# Side-chain changes in an antibody Fv modelled against a DUF4397 protein

The target is a DUF4397 domain-containing protein from Actinomycetota.

Target sequence: MTVHDPEDSPAPLPDGSYDVFVVNADDLPTAGGSTTALDLTIVSGEHRAETFALTAPVRLGEPTDLIGLPATLTIDAGAPSVRIDR

Starting Fv, numbered sequentially along each chain (H: heavy, L: light; target residues carry no prefix): VH: QVQLVQSGGEVKKPGASVKVSCKASGYTSTDYRISWVRQAPGQGLEWMGWINPSDGKTNYEQKFQGRVTMTTDTSTGTAYMELRSLTSDDTAVYYCARRRIVYGGLFSRYIMDVWGQGTTVTVSS VL: DIQLTQSPDSLAVSLGERATINCKSSQSGDPDEIVFPSIAWYQQKPGQPPKLLIYWDSTRFSGVPDRFSGSGSGTDFTLTISSLQAEDVAVYYCQQQPLKYYTFGGGTKVDIK

The predicted pose of the binder on its target:
């Protein structure tokens, strides 16, 4: 991870909503149980086929039930949130 | 030598207002938002909101909406925080802090990398 | 809304020994919207403003000595001072970094035993 001066920064994902797809999911053990690591890809627009990983703070269910699901990525002031379509 | 220098401490009566200044130096003040954070005696840090000096947009913590006004003077690089209808619960040290964006892959987060020295506001009857 | 719980409230550690500070996050709100928190750590020495130590869970800010390290993920995060120095006497705050929730933990006071 790097620190960027706003004047010198290239634009990462702009704020907005993106249609994404769960391409992989895994259980990650923690001291208090487990969480879910997600691999996602953007399915349309200028960022189509860009992939990224996010680790949820809670377990989201069986990993095999998550793989293949569509979801919505929302970027709000640079911060991601995801709503998985179940 | 990036720094934020705040105005001096103030003593106020309940019901009054206070306006704290925060002068930026060593960087282009319009490139970064300014957060305001307060700390009551013996207590933790409480975020109040931020202002964007480039366009004057603000985002206030819900607790302070209606009582706080944040402004800037871009010609002097100075941010201001005014808190109205003061009560004894508003006795605190008030800090300004520069908000800086950091990136990780496609995402970003914010840090407060430079802090002012603090302004003590005492509200007593 | 995200709540941050720090533990312990205070600790005393002998010079040169390890200090360990914990921060635990909890979430409330829409259960169908998954947020992805990250943690920053701030140091506040007596009579001084806070200073940034660690951001994005484990990234050390510029100029911070390497005895300070951050770790953890999900809901459980740790700040470790590997060999406590006298100048490390301070209160340490964790902060949740999601944009909408600038929540600070309650602080952990570190003193020399």
């Amino acid at each position: 991870m790097t620190v960027h001066d706003p004047e010198d920064s290239p634009a990462p994902l702009p704020d907005g909503s993106y249609d994404v797809f769960v391409v992989n999911a895994d259980d990650l053990p923690t001291a208090g149980g487990s969480t879910t690591a997600l691999d996602l890809t953007i399915v349309s627009g200028e960022h189509r086929a860009e992939t990224f990983a996010l680790t949820a703070p809670v377990r989201l269910g069986e990993p095999t039930d998550l793989i293949g699901l569509p979801a919505t990525l929302t970027i709000d002031a640079g911060a991601p949130s995801v709503r998985i379509d179940r | 030598q990036v720094q934020l220098v705040q105005s001096g401490g103030e003593v106020k009566k309940p019901g009054a207002s206070v306006k704290v200044s925060c002068k930026a130096s060593g960087y282009t003040s319009t490139d970064y938002r300014i957060s305001w954070v307060r700390q009551a005696p013996g207590q933790g840090l409480e975020w109040m909101g931020w202002i964007n000096p480039s366009d004057g947009k603000t985002n206030y913590e819900q607790k302070f909406q209606g009582r706080v006004t944040m402004t800037t003077d871009t010609s002097t690089g100075t941010a201001y925080m005014e808190l109205r209808s003061l009560t004894s619960d508003d006795t605190a040290v008030y800090y300004c802090a520069r908000r800086r964006i950091v990136y990780g892959g496609l995402f970003s987060r914010y840090i407060m990398d430079v802090w002012g020295q603090g302004t003590t506001v005492t509200v007593s009857s | 809304d995200i709540q941050l719980t720090q533990s312990p409230d205070s600790l005393a550690v002998s010079l040169g020994e390890r200090a360990t500070i914990n921060c635990k996050s909890s979430q409330s709100g829409d259960p169908d919207e998954i947020v992805f928190p990250s943690i920053a750590w701030y140091q506040q020495k007596p009579g001084q403003p806070p200073k940034l130590l660690i951001y994005w869970d484990s990234t050390r800010f510029s100029g911070v000595p390497d005895r300070f390290s951050g770790s953890g993920s999900g809901t459980d995060f740790t700040l470790t001072i590997s060999s406590l120095q006298a100048e490390d006497v301070a209160v340490y705050y964790c902060q949740q970094q999601p944009l909408k929730y600038y929540t600070f933990g309650g602080g952990t006071k570190v003193d020399i035993k």

All structures and outcomes described here are computed predictions, not laboratory measurements.

## Round 1: L:W56F

L:W56F shrinks L:Trp56, a CDR-L2 residue resting on target Met1. Introduced into this binder, the change is predicted to be neutral for binding. The phenylalanine finds no stable partner, which suggests that the Met1 contact contributes little. The starting design remains the running best.

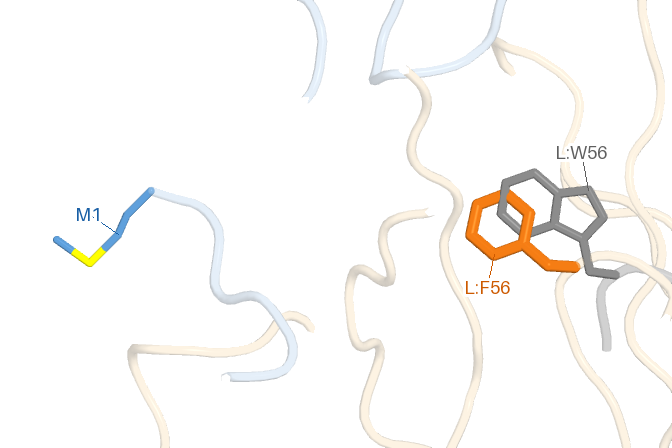
L:W56F beside target Met1, with the old side chain gray, the new one orange and target residues blue. Here and below, any dashes link polar atoms that lie close in one sampled model; the text counts only contacts that most of the models share.

## Round 2: H:Y32V

H:Y32V removes the CDR-H1 ring that lies against target Pro6. According to the structural model, it leaves binding essentially unaffected, and it is not kept. Valine makes no lasting contact, but H:Tyr103 takes up Pro6 and may compensate.

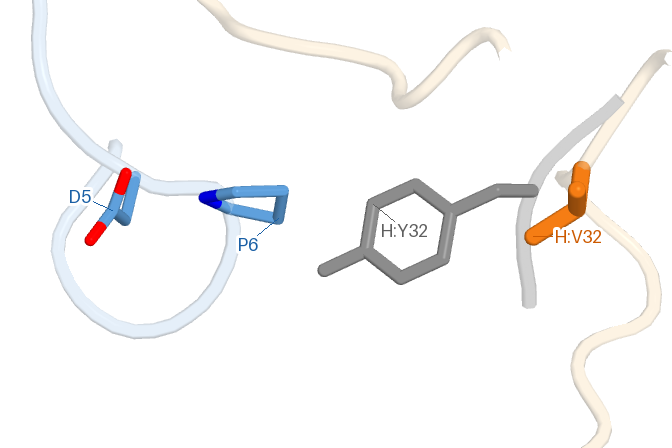
H:Y32V with target Asp5 and Pro6.

## Round 3: L:F36V and L:K100A

L:F36V trims a CDR-L1 ring lodged between target Leu54–Ala56 and Pro80–Val82, while L:K100A removes a CDR-L3 salt bridge to Asp76. Should both be adopted, the target is expected to be held more weakly. Valine retains only Leu54 and Pro80, and alanine engages nothing steadily. Either loss could be responsible, and the pair is dropped.

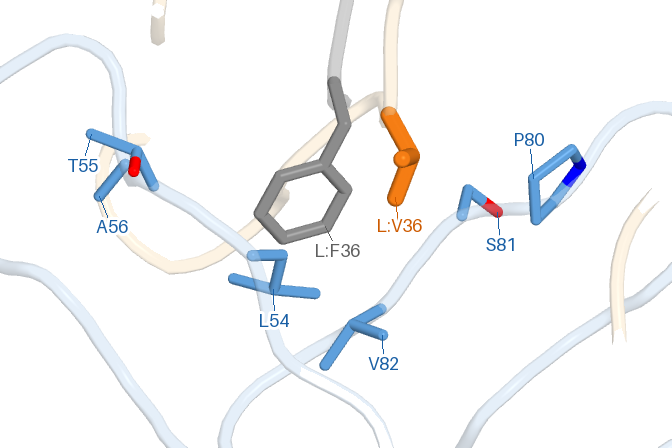
L:F36V among target Leu54–Ala56 and Pro80–Val82.

## Round 4: H:F107L

H:F107L replaces the CDR-H3 phenylalanine that sits among target Phe52, Leu54, Leu73, Ile75 and Pro80. Should it be made, recognition of the target is predicted to deteriorate. Leucine reaches only Leu54, and neighbouring H:Leu106 loses Phe52. Although hydrophobic, leucine probably covers too little of this nonpolar patch, and phenylalanine stays.

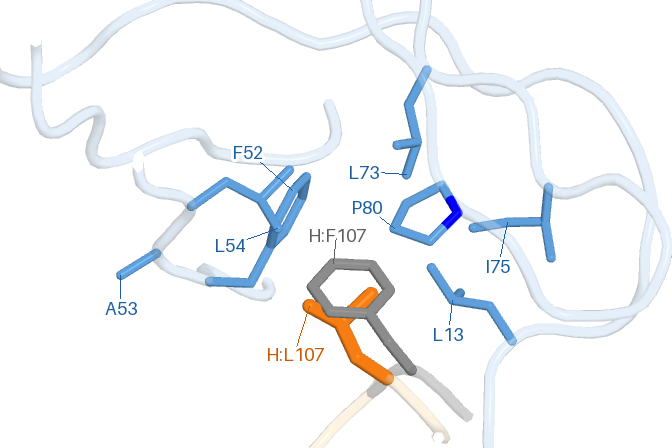
H:F107L with target Phe52, Leu54, Leu73, Ile75 and Pro80.

## Round 5: H:G104R

H:G104R adds a long, charged side chain where CDR-H3 only grazes target Met1. Introducing it keeps predicted affinity about level. The arginine settles on no target residue and may simply face solvent, and it is not retained.

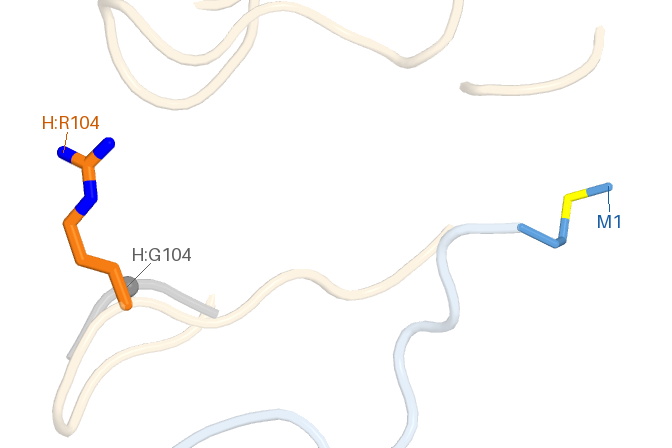
H:G104R near target Met1.

## Round 6: H:L106Y and L:F36R

H:L106Y enlarges a CDR-H3 residue touching target Leu13 and Phe52, and L:F36R replaces the ring between Leu54–Ala56 and Pro80–Val82. Together they are a large predicted setback for binding and are discarded. No reliable bound structure emerges. A charge in the largely nonpolar site of L:Phe36 is a plausible cause, although the tyrosine may also contribute.

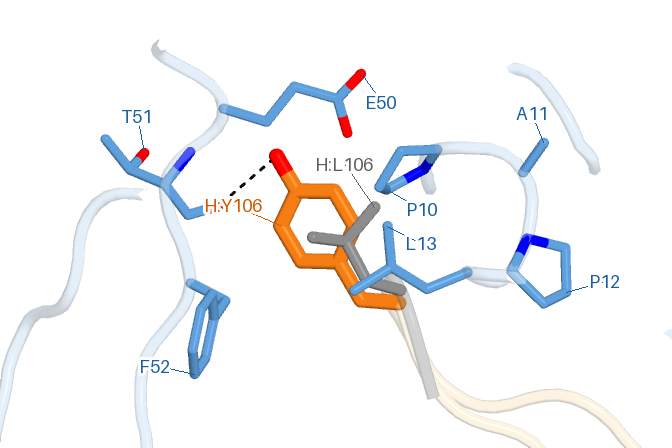
H:L106Y with target Pro12, Leu13, Glu50 and Phe52.

## Round 7: H:D31N

H:D31N neutralizes a CDR-H1 aspartate in marginal contact with target Pro6 and Glu7. According to the structural model, binding is about the same, so the running best stands. Asparagine has no consistent partner, as might be expected of a peripheral position.

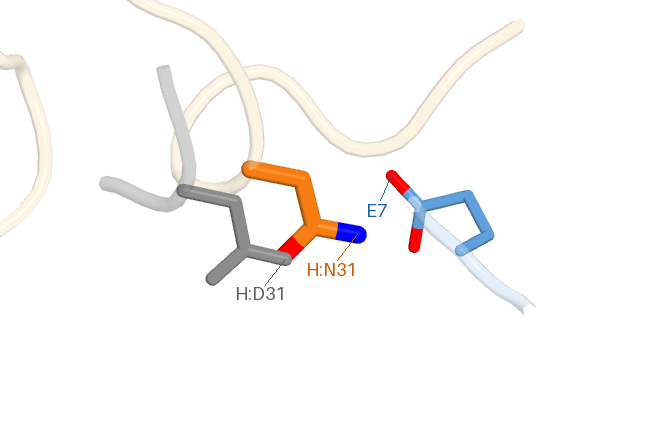
H:D31N near target Glu7.

## Round 8: H:F107A and L:D30L

H:F107A deletes the ring from the target patch around Phe52 and Ile75, and L:D30L removes a CDR-L1 salt bridge to Arg83. Should both be adopted, the target is predicted to be held far more weakly, so neither is kept. The complex cannot be modelled with confidence. Round 4 makes the missing ring a likely factor, but the two effects are not separated.

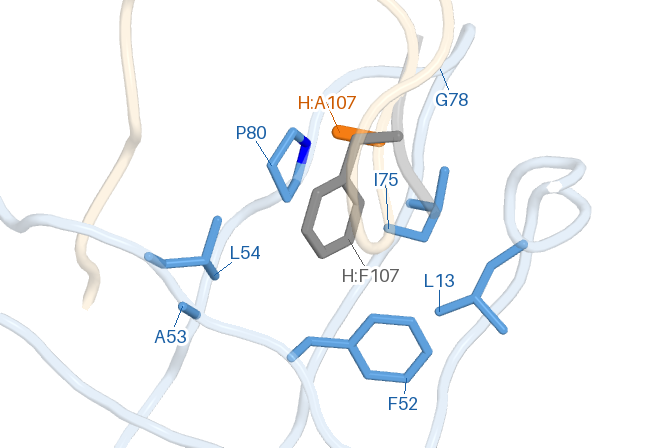
H:F107A with target Phe52, Leu54, Ile75 and Pro80.

## Round 9: L:P37H and L:Y55H

L:P37H replaces the CDR-L1 proline against target Pro57, and L:Y55H replaces a framework tyrosine against Val3. Should both be made, recognition is expected to deteriorate, and they are set aside. Neither histidine holds a contact, and L:Phe36 moves off Thr55 and Ala56 toward Phe52. Disturbance of this ring may add to the direct losses.

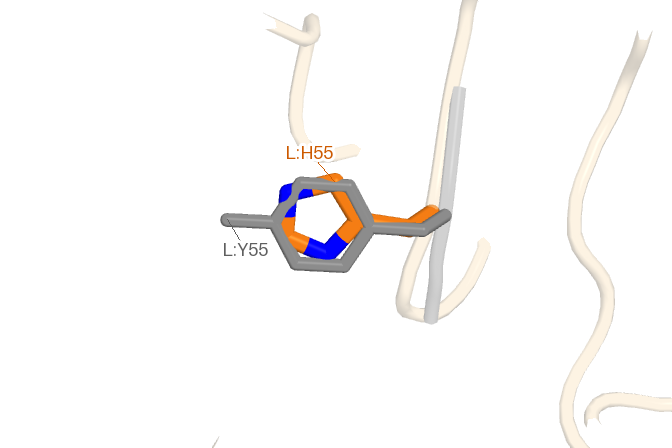
L:Y55H, with the old binder overlaid on the new pose and no target residue near enough to draw.

## Round 10: L:P37D

L:P37D changes only the proline that meets target Pro57. Introducing it lowers predicted affinity, so proline stays. Aspartate loses Pro57, while L:Ile34 loses Ile84, L:Phe36 loses Ser81 and H:Phe107 loses Leu54. The rigid proline probably shapes CDR-L1 as well as supplying a nonpolar contact.

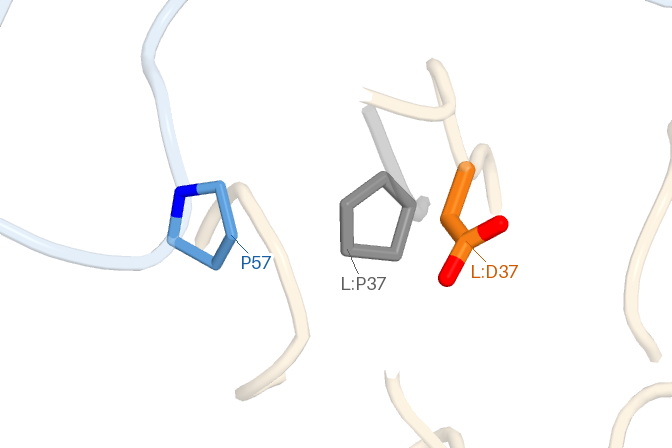
L:P37D beside target Pro57.

## Round 11: L:F36H

L:F36H puts a smaller, more polar ring in place of the one between target Leu54–Ala56 and Pro80–Val82. In this binder it is a predicted setback for binding and is not kept. Histidine touches only Leu54, and the binder shifts on the target. Aromatic character alone appears insufficient without the size and hydrophobicity of phenylalanine.

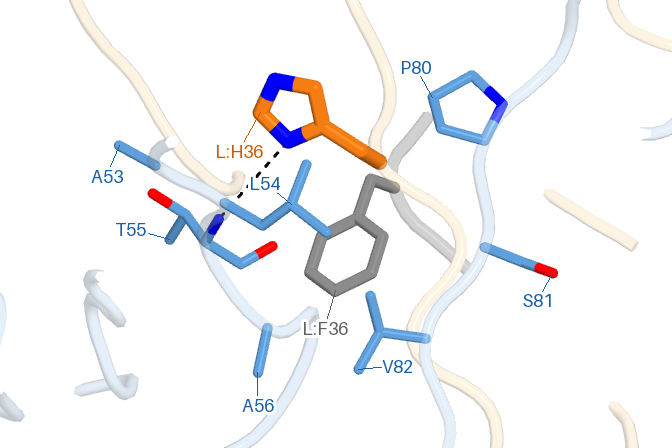
L:F36H among target Ala53–Ala56 and Pro80–Val82.

## Round 12: L:P37L and L:L99R

L:P37L replaces the proline on target Pro57, and L:L99R replaces a CDR-L3 leucine on Ala77. According to the structural model, the pair decreases binding, and it is rejected. L:Arg99 gains a salt bridge to Asp76, but L:Leu37 has no stable contact and L:Phe36 loses Ser81 while gaining a backbone hydrogen bond to Pro80. Given round 10, losing the proline may outweigh the gains.

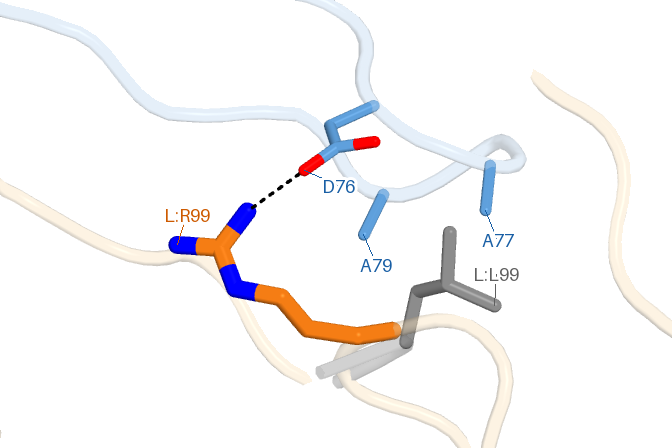
L:L99R with target Asp76, Ala77 and Ala79.

## Round 13: L:L99G

L:L99G removes the side chain that leans on target Ala77. Should it be adopted, the target is predicted to be held more tightly, and this design becomes the running best. Glycine only brushes Asp76, Ala77 and Ala79, while H:Arg109 gains contact with Ala79. Less bulk or a more flexible backbone may let this target turn settle against the binder.

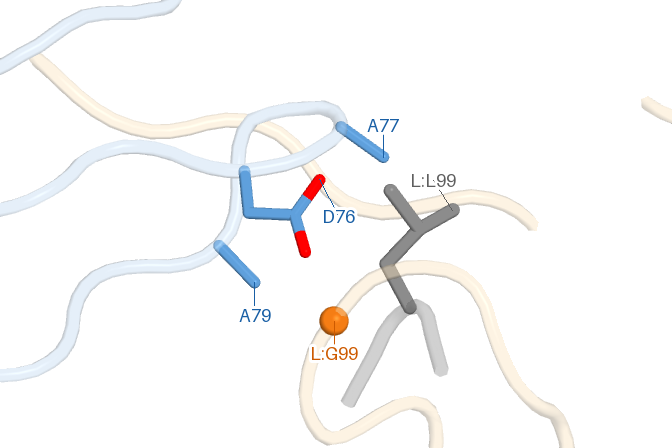
L:L99G with target Asp76, Ala77 and Ala79.

## Round 14: H:F107Y

H:F107Y adds a hydroxyl to the ring surrounded by target Phe52, Leu54, Leu73, Ile75 and Pro80. Should it be made, recognition is predicted to deteriorate sharply, so phenylalanine is retained. There is no dependable pose from which to read contacts. The patch may offer the hydroxyl neither room nor a hydrogen-bonding partner.

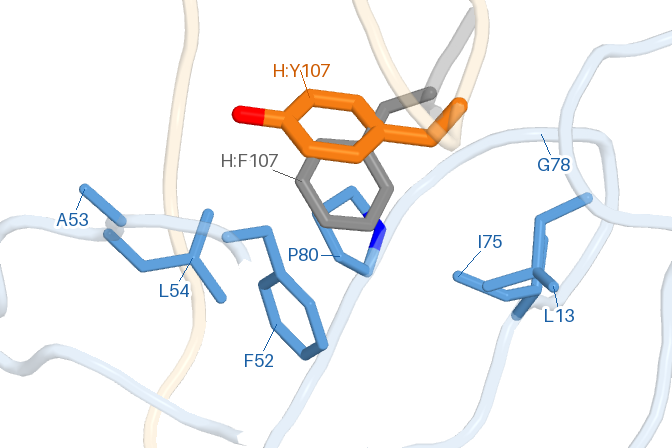
H:F107Y with target Phe52, Leu54, Ile75 and Pro80.

## Round 15: H:Y110R

H:Y110R replaces a CDR-H3 tyrosine that lies against target Ala77 in the running best. Introducing it raises predicted affinity, and it is carried forward with L:L99G. Arginine preserves the contact and adds a hydrogen bond to the Ala77 backbone. Its long, flexible side chain is a good donor and probably suits an exposed carbonyl in this loop.

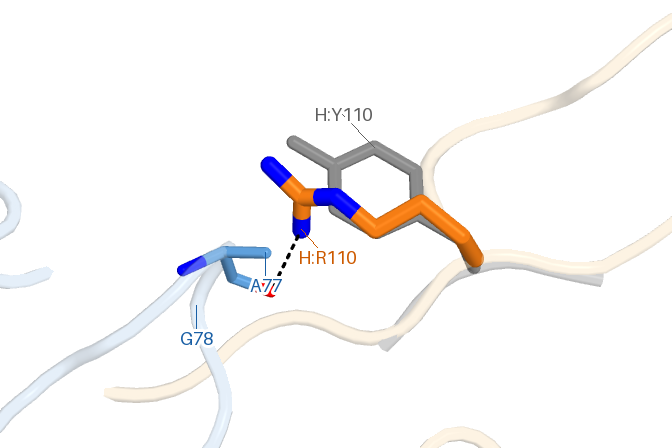
H:Y110R beside target Ala77 and Gly78.

## Round 16: H:L106R and L:E33F

H:L106R replaces a leucine that contacts target Leu13 and Phe52 and shares a backbone hydrogen bond with Leu13. L:E33F replaces a CDR-L1 glutamate that now only skims Ser81–Arg83. Introduced together, they are a predicted improvement for binding and join the running best.

H:Arg106 keeps both Leu13 interactions and trades Phe52 for a salt bridge to Glu50, while L:Phe33 lies across Ser81 and Arg83. Elsewhere, L:Asp32 gains packing against Arg86, and the salt bridge from L:Lys100 to Asp76 reappears. Charge pairing and broader packing may both help, but neither change is tested alone.

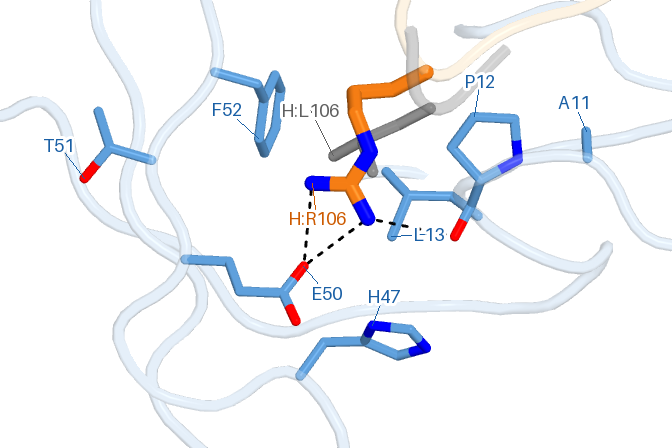
H:L106R with target Leu13, His47, Glu50 and Phe52.

## Round 17: H:R99K

H:R99K conserves the charge of a CDR-H3 residue that has no persistent target contact. According to the structural model, it leaves binding much as it is, and it is not adopted. Lysine likewise engages nothing. L:Lys100 exchanges its Asp76 salt bridge for simple packing, apparently at little cost.

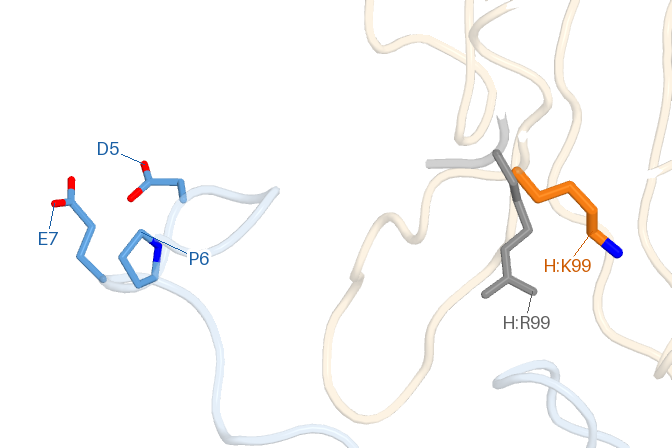
H:R99K with target Asp5, Pro6 and Glu7.

## Round 18: L:D32N

L:D32N neutralizes a CDR-L1 aspartate that forms a salt bridge with target Arg86 and a backbone hydrogen bond with Ile84. Should it be adopted, the target is expected to be held about equally tightly, so aspartate stays. Asparagine keeps the backbone bond and the packing against Arg86, and a hydrogen bond to Arg86 seems to substitute for the charge pair.

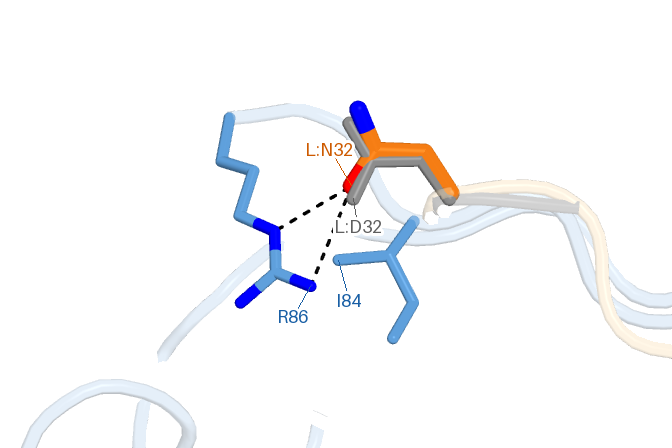
L:D32N with target Ile84 and Arg86.

## The resulting design

The overall best design carries L:L99G, H:Y110R, H:L106R and L:E33F. It is predicted to bind far better than the starting design, and its interface is modelled with confidence.

Final sequence: VH: QVQLVQSGGEVKKPGASVKVSCKASGYTSTDYRISWVRQAPGQGLEWMGWINPSDGKTNYEQKFQGRVTMTTDTSTGTAYMELRSLTSDDTAVYYCARRRIVYGGRFSRRIMDVWGQGTTVTVSS VL: DIQLTQSPDSLAVSLGERATINCKSSQSGDPDFIVFPSIAWYQQKPGQPPKLLIYWDSTRFSGVPDRFSGSGSGTDFTLTISSLQAEDVAVYYCQQQPGKYYTFGGGTKVDIK

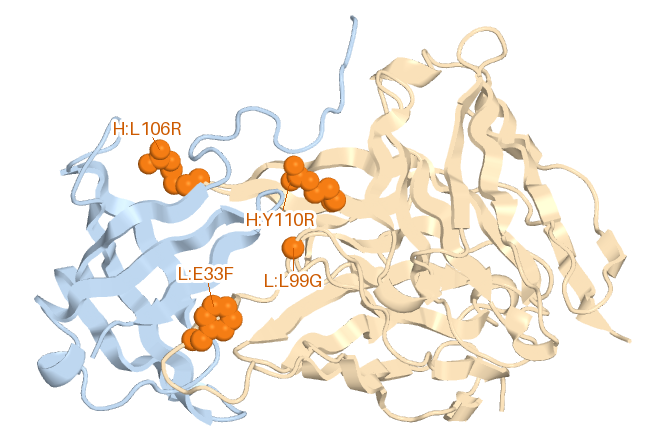
The whole final complex, with the target pale blue, the binder pale orange and the side chains that differ from the start as orange spheres.

## What the target wants from a binder

The predictions favor a hydrophobic core built from CDR-H3 and CDR-L1 against the target's strands. H:Phe107 covers target Phe52, Leu54, Ile75 and Pro80, and L:Phe36 spans Leu54–Ala56 and Pro80–Val82. L:Pro37 meets Pro57 and probably steadies its own loop. L:Ile34, which is never varied, adds nonpolar contacts and a backbone bond to Val82.

Around this core, they favor glycine at L:99 and an arginine at H:110 that bonds to the Ala77 backbone. H:Arg106 facing Glu50 and L:Phe33 over Ser81 and Arg83 are favored as a pair. Either aspartate or asparagine serves at L:32, and single changes near the target's N-terminus make little difference.

The changes they disfavor are smaller or more polar replacements for H:Phe107 or L:Phe36, including even tyrosine at H:107, and loss of the proline at L:37.